Tuning a nanobody against a bacterial luciferase domain-containing protein

A histidine on a loop, just past the end of a strand, stands out in the largely acidic site that this nanobody is modelled to cover. The target is a bacterial luciferase domain-containing protein, and the site also includes its N-terminal helix and several loop aspartates. All structures and binding effects here are computed, not measured.

Target sequence: MKEKLLDELMQIPGLEEKHWPGRDDGFSSLLYRGKEFAHFHDDFELDLKLTKTLIAREGLSHPENSRVHPNRSKNSQWIELPIVENSDVERIVQLVKMAIQKL

Starting nanobody: QVQLVESGGGLVQAGGSLRLSCGASGTIDTIYSMGWYRQASGKQRELVASISRRDREDYADSVKGRFTISRDNAKNTVYLQMNSLKPEDTAVYYCKARVTEENTTKRYWGQGTQVTVSS

Modelled complex:
Amino acid sequence: MKEKLLDELMQIPGLEEKHWPGRDDGFSSLLYRGKEFAHFHDDFELDLKLTKTLIAREGLSHPENSRVHPNRSKNSQWIELPIVENSDVERIVQLVKMAIQKL
Amino acid sequence: QVQLVESGGGLVQAGGSLRLSCGASGTIDTIYSMGWYRQASGKQRELVASISRRDREDYADSVKGRFTISRDNAKNTVYLQMNSLKPEDTAVYYCKARVTEENTTKRYWGQGTQVTVSS
């Protein structure tokens, strides 16, 4: 699913993926016009910076069983989004478009 | 710069098998993923299978259980074993790699190999 998501996201002009060659954990960042707004910790989730208002409006919640952010505040501007199904890909693409508008 | 070269395409009868290979060459830092895409005439290119640097395999629903992706890390080569082929699998198959180039991730495509499945 991550490859399919990246294929869709890379169609957005100004969006880049940056890797850290010293990391072996699958971490990478997404940047829009040089500004980081999201990252992958592995192949299974995208961590996305939105606003608290957008998180609430879109009905998003932080996963209770999160491995990578088990103690994230419900007031965080960051939301962990799972990448399991094709519908996750479509939803995340729309959320990314909202996120880059706030940059 | 990276070059991807596909091989193993051809004409096969329905129910048959083919094995595609894709070798990556050139100035290669880190390959984060390799995968196979296909494009049938008049259709959009679609992901068939991918394998990540951490060995996560993903498959399109239409090929699950029939196709198997694998890689040889020492040779920067990815394979697609295609079994129980159907006429609907007829397409040009493209190899793709996601690699690092100067801290930025770059995407490279092969030129494609034709797979034709006759009934």

Numbering runs sequentially along each chain, without an antibody scheme. Each variant is made from and compared with the parent, meaning the best design so far. Edited residues always belong to the binder.

1. Proline goes in place of Arg98, a CDR3 residue that forms salt bridges with target Glu3 and Glu17, rests against Glu3 and Leu6, and lies near the like-charged Lys2. Predicted affinity is lower. Proline makes no lasting contact with the target, so losing the charge pairs is the likely cost, though its restricted backbone may also matter.

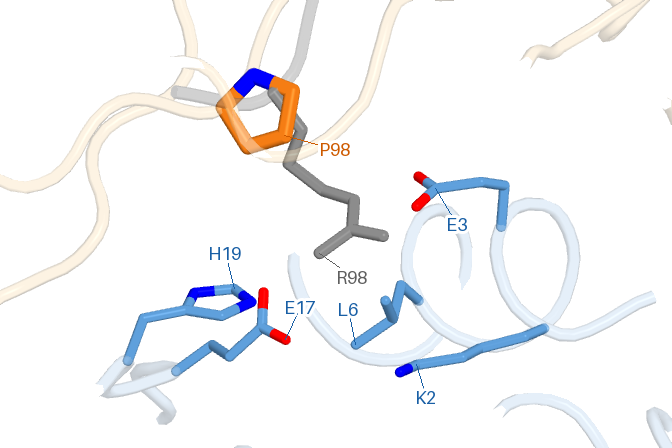
Proline in place of Arg98, with the old side chain gray, the new one orange, and target Lys2, Glu3, Leu6, Glu17 and His19 blue. Throughout, dashed lines are the polar contacts of just the one model drawn; some don't hold up in repeat predictions, and the text doesn't count them.

2. This variant has lysine in place of Arg56 in CDR2 and tyrosine in place of Asn103 in CDR3. Arg56 lies against target Asp43 and Phe44 and hydrogen bonds to the Asp43 backbone, while Asn103 only grazes Lys18, His19 and Pro21. Predicted binding is about the same, and the parent stays. Lysine keeps the packing without the hydrogen bond. Tyrosine meets target Lys18, Trp20 and Pro21, and its backbone bonds to that of His19, so a gain may be offsetting a loss.

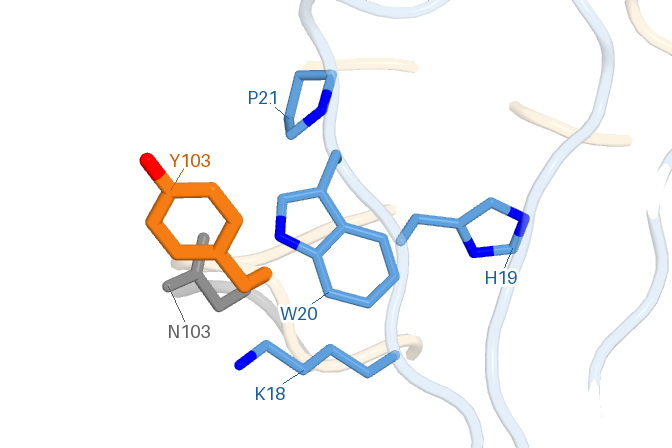
Tyrosine in place of Asn103, beside target Lys18, His19, Trp20 and Pro21.

3. Aspartate in place of Ser52 accompanies lysine in place of Arg56. Both original CDR2 residues hydrogen bond to target Asp43, the arginine to its backbone. The pair is predicted to destabilize the complex, and no reliable binding geometry emerges. Repulsion between the new aspartate and Asp43 is plausible, but that edit is not tested alone.

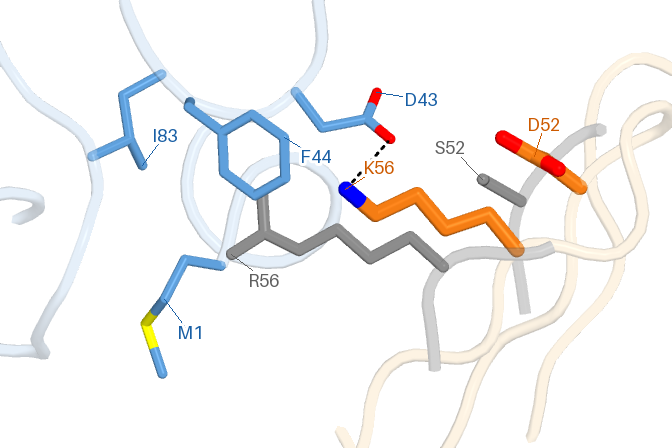
Aspartate in place of Ser52 and lysine in place of Arg56, near target Met1, Asp43, Phe44 and Ile83.

4. In CDR1, arginine goes in place of Tyr32, which leans on target His19. Predicted affinity is essentially unchanged, and tyrosine stays. Arginine still touches His19 and adds a hydrogen bond to the target's Arg23 backbone. Losses elsewhere may cancel this: binder Thr105 stops packing against Glu17 and His19, and binder Arg107 loses its salt bridge to Glu17.

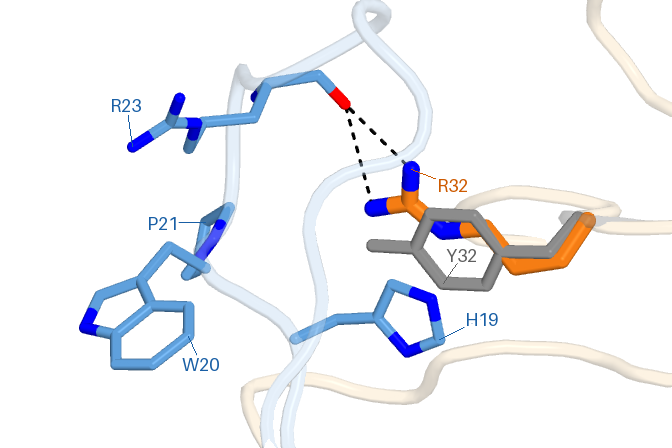
Arginine in place of Tyr32, with target His19, Trp20, Pro21 and Arg23.

5. The edits are tyrosine in place of Ser33, a CDR1 residue that hydrogen bonds to target Glu3, and serine in place of Thr100, a CDR3 residue that brushes His19. The modelled interface deteriorates sharply, and the nanobody cannot be placed with confidence. A bulky ring may not fit beside Glu3, although there are no contacts to confirm this.

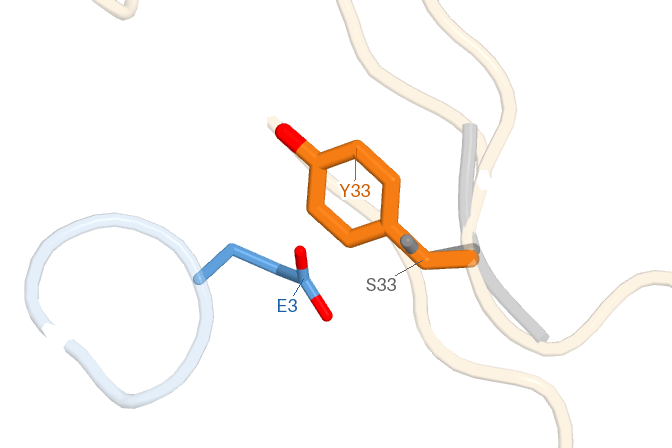
Tyrosine in place of Ser33, next to target Glu3.

6. Isoleucine in place of Arg56 comes with serine in place of Thr105. Arg56 contacts target Asp43 and Phe44, while Thr105, in CDR3, packs against and hydrogen bonds to Glu17 and His19. The combination is predicted to boost binding and becomes the parent. Isoleucine retains the packing, and serine keeps the backbone pairing with Glu17, plus another hydrogen bond to it. Elsewhere, binder Arg54 gains a salt bridge to target Asp43, binder Asp58 settles against Met1, and binder Arg107 switches its salt bridge from Glu17 to Asp7. A nonpolar neighbor may suit Phe44, but neither edit can take sole credit.

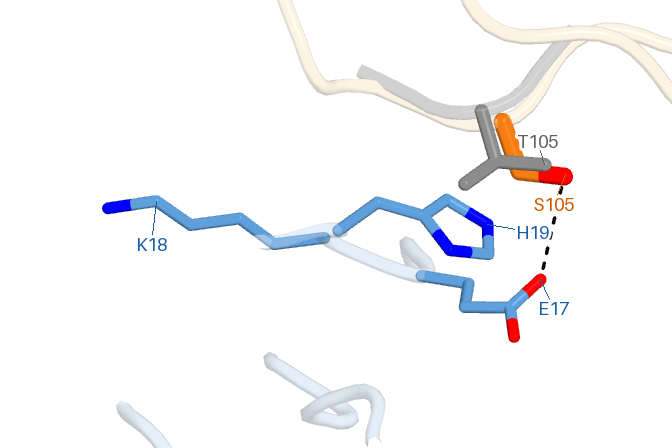
Serine in place of Thr105, alongside target Glu17, Lys18 and His19.

7. Glutamine goes in place of Asn103, which now pairs backbone to backbone with target His19 and touches Pro21. The modelled interface is comparable, so asparagine remains. Glutamine preserves both contacts and adds a hydrogen bond to the His19 backbone, while binder Leu47 meets target Lys4. These additions apparently count for little.

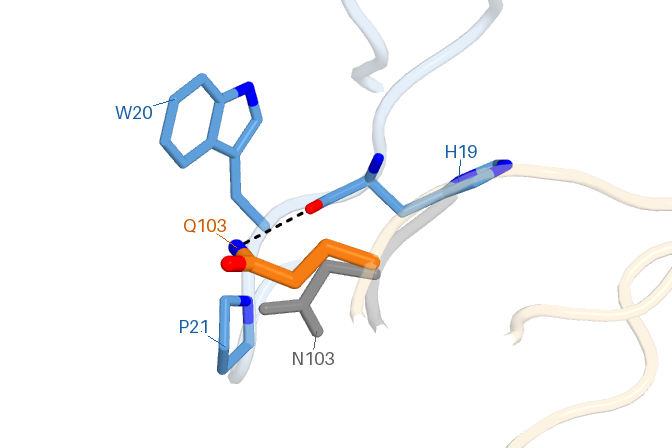
Glutamine in place of Asn103, near target His19, Trp20 and Pro21.

8. Here the edit is leucine in place of Thr104, a CDR3 residue that hardly reaches target Glu17. Predicted affinity is higher, and leucine is carried forward. It lies against target Lys18, whose long hydrocarbon stem probably offers a useful nonpolar surface. Binder Arg54 also gains a hydrogen bond to the target's Asp25 backbone, and binder Thr100 now rests on His19.

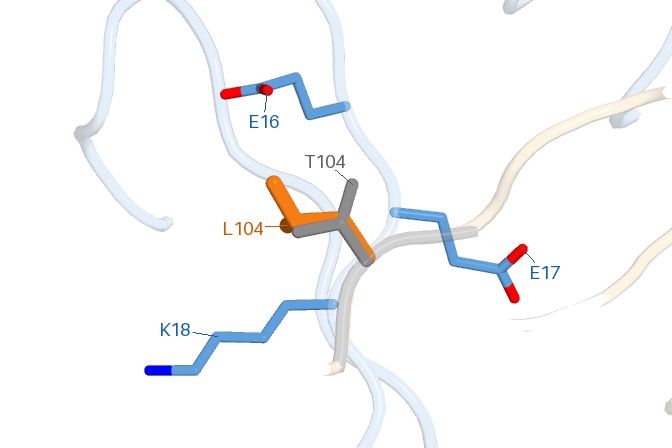
Leucine in place of Thr104, by target Glu16, Glu17 and Lys18.

9. CDR2 receives threonine in place of Ser52, now only skimming target Asp43, and proline in place of Ile56, which covers Asp43 and Phe44. Together they are predicted to diminish binding. Threonine makes only glancing contact with Glu3 and Asp43, and proline scarcely reaches Asp43. The lost packing against Phe44 is a likely contributor.

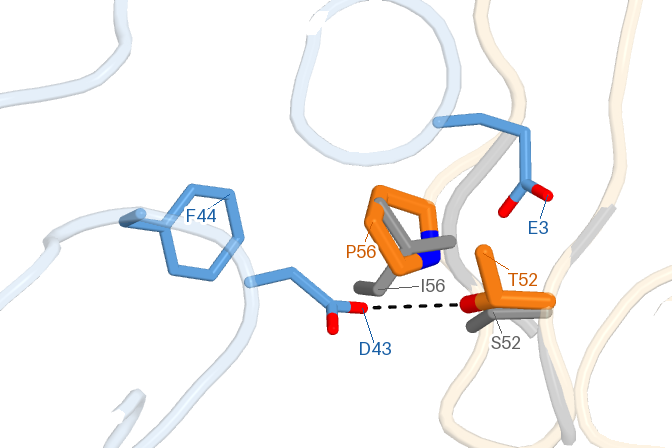
Threonine in place of Ser52 and proline in place of Ile56, with target Glu3, Asp43 and Phe44.

10. Lysine in place of Arg98 is paired with methionine in place of Leu104. The arginine bridges target Glu3 and Glu17 and presses on Glu3 and Leu6, while the leucine touches Lys18. The modelled interface deteriorates. Lysine keeps both salt bridges but loses the packing, methionine contacts Glu16 and Lys18, and binder Arg54 loses its bond to the Asp25 backbone. Arginine's shape may matter as well as its charge, though methionine could share the blame.

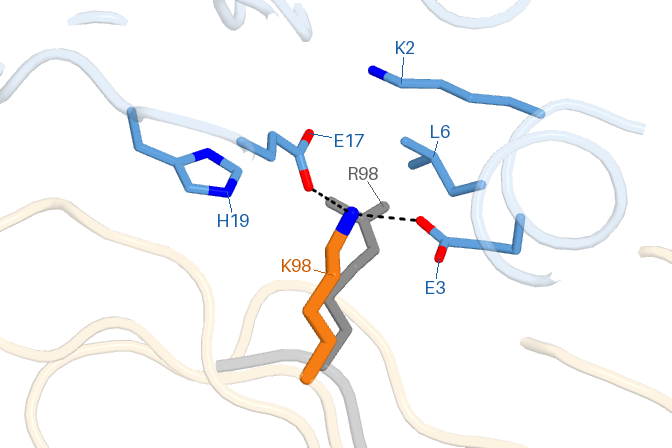
Lysine in place of Arg98, among target Lys2, Glu3, Leu6, Glu17 and His19.

11. This variant puts asparagine in place of Arg54 and tyrosine in place of Arg98. Arg54, in CDR2, bonds to the backbone of target Asp24 and Asp25 and pairs with Asp43, while Arg98 pairs with Glu3 and Glu17. Predicted affinity is far lower, with no trustworthy arrangement of the complex. Removing two positive charges that face acidic patches is the probable cause.

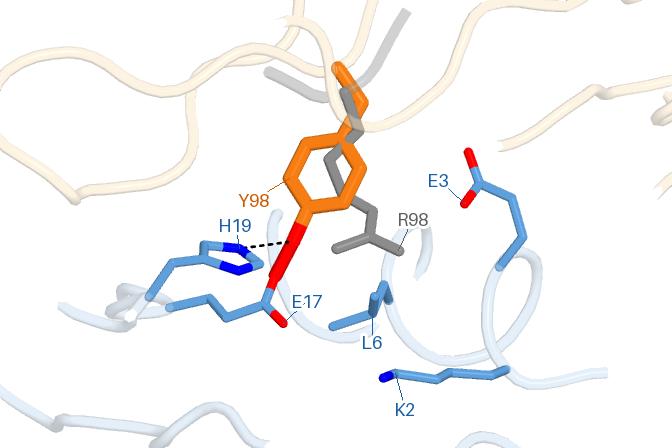
Tyrosine in place of Arg98, with target Lys2, Glu3, Leu6, Glu17 and His19.

12. Glutamate goes in place of Ser105, which in this parent hydrogen bonds to target Glu17 and His19 and pairs with the Glu17 backbone. The edit is predicted to destabilize the complex severely. The backbone pairing survives, but the other hydrogen bonds disappear and the new carboxylate sits close to that of Glu17. Holding like charges together most likely explains the penalty.

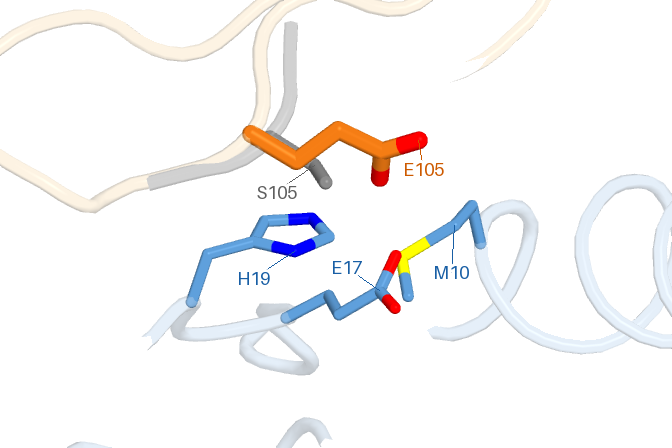
Glutamate in place of Ser105, near target Met10, Glu17 and His19.

13. CDR3 takes arginine in place of Lys96 and serine in place of Thr100. Lys96 packs against target Glu3 and forms salt bridges with Glu3 and Asp7, and Thr100 touches His19. Predicted binding holds level, and neither edit is kept. Both bridges and the His19 contact persist, suggesting that either positive side chain can serve at position 96.

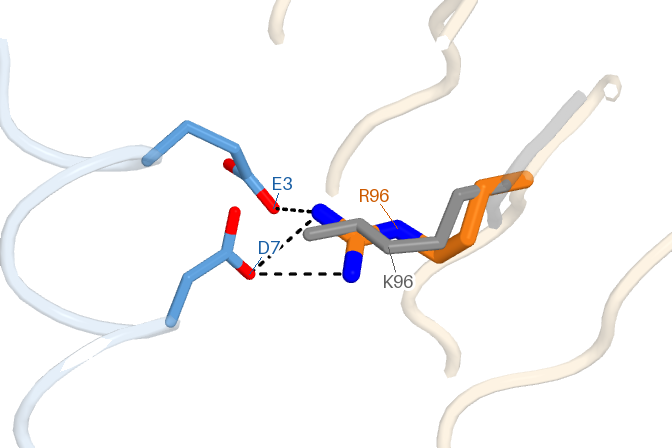
Arginine in place of Lys96, facing target Glu3 and Asp7.

14. Alanine goes in place of both Ser33, which hydrogen bonds to target Glu3, and Thr100, which rests on His19. The modelled interface improves, making this the parent. Ala33 nestles against Glu3, Ala100 only grazes His19, and framework Leu47 gains contact with target Lys4. The contacts do not readily explain the gain; perhaps the hydroxyls did not repay the cost of shedding their water.

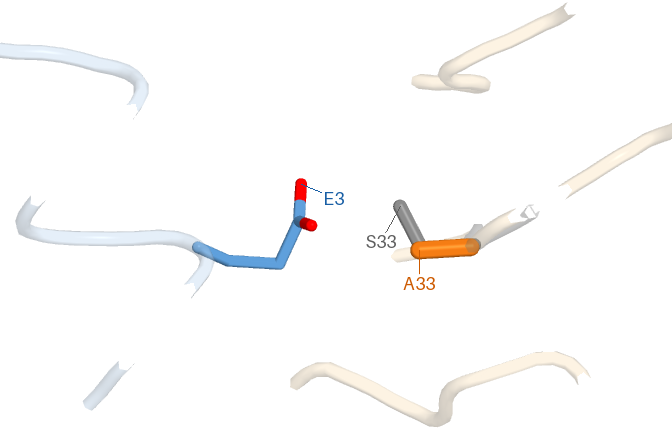
Alanine in place of Ser33, beside target Glu3.

15. Valine in place of Ile56 joins isoleucine in place of Ser105. Ile56 lies on target Asp43 and Phe44, and Ser105 hydrogen bonds to Glu17 and His19. These edits are predicted to stabilize the complex, and both are kept. Valine holds the same partners, while isoleucine retains the backbone pairing and spreads across Glu17, Lys18 and His19. That broader packing may be the benefit, but much else shifts. Binder Tyr32 and Ala100 gain contacts with His19, and binder Arg53 with Asp24. Binder Arg54 loses its Asp25 hydrogen bond, and binder Asn103 and Leu104 lose their packing against Pro21 and Lys18, respectively.

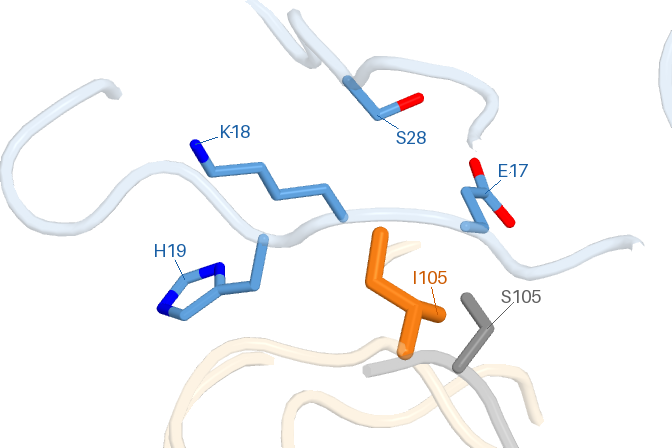
Isoleucine in place of Ser105, with target Glu17, Lys18, His19 and Ser28.

16. Asparagine in place of Arg53 comes with tyrosine in place of Arg107. Arg53, in CDR2, bonds to the target's Arg23 backbone and touches Asp24, while Arg107, in CDR3, bridges to Asp7 and lies on Met10. Predicted affinity is lower, so the parent stands. Asparagine merely brushes target Gly26. Tyrosine keeps the Met10 contact and hydrogen bonds to Glu17, and binder Tyr32 gains a bond to the target's Phe27 backbone. These neutral contacts probably fail to make up for two lost positive charges.

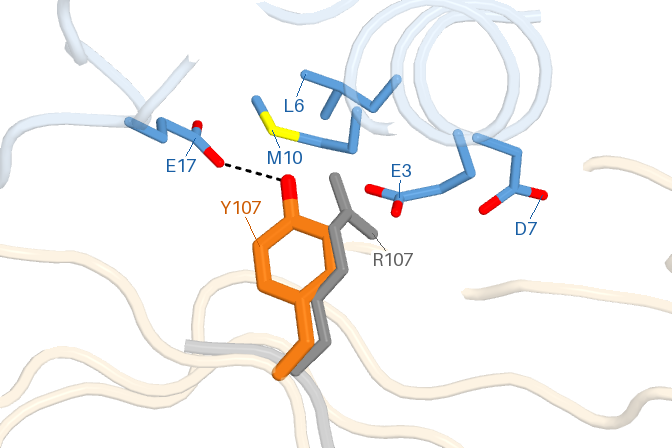
Tyrosine in place of Arg107, near target Glu3, Leu6, Asp7, Met10 and Glu17.

The best design overall is variant 15, which differs from the start by carrying Ala33, Val56, Ala100, Leu104 and Ile105. Its interface is modelled with confidence, and its predicted binding is far better than that of the starting nanobody.

Final nanobody: QVQLVESGGGLVQAGGSLRLSCGASGTIDTIYAMGWYRQASGKQRELVASISRRDVEDYADSVKGRFTISRDNAKNTVYLQMNSLKPEDTAVYYCKARVAEENLIKRYWGQGTQVTVSS

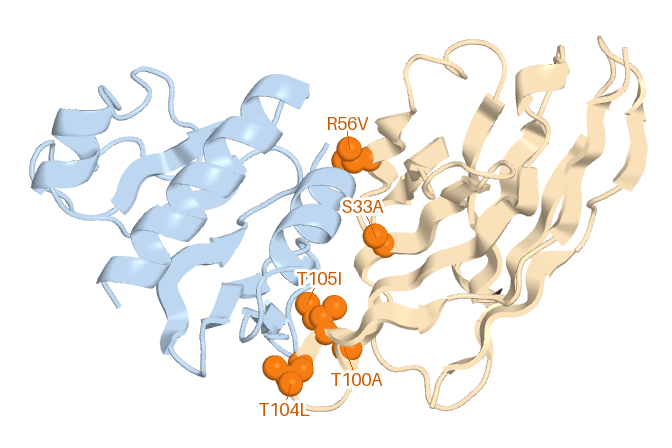
The whole final complex, with the target pale blue, the binder pale orange, and side chains that differ from the start as orange spheres.

The predictions favor a binder that meets this acidic surface with positive charge. In the final model, binder Lys96 and Arg107 pair with target Asp7, and binder Arg98 bridges Glu3 and Glu17 while packing against Leu6. Position 96 appears to accept lysine or arginine, whereas every variant lacking Arg98 has lower predicted affinity. Binder Arg53 and Arg54 hold the backbone of the target loop at Arg23 and Asp24, and binder Tyr32 and Tyr37 hydrogen bond to His19 and Asp7, respectively.

Around those charges, the predictions favor aliphatic side chains: valine or isoleucine at 56 against target Phe44, leucine at 104 along the strand from Glu16 to Lys18, and isoleucine at 105 with its backbone paired to Glu17. Small residues seem to suit positions 33, 52 and 100. Of the retained edits, only Leu104 shows its predicted benefit in isolation. The clearest things to avoid are an acidic residue at 105 and proline at 98. Paired edits also argue, less directly, against aspartate at 52, a bulky ring at 33, proline at 56, and neutral replacements for the arginines at 53, 54 and 107.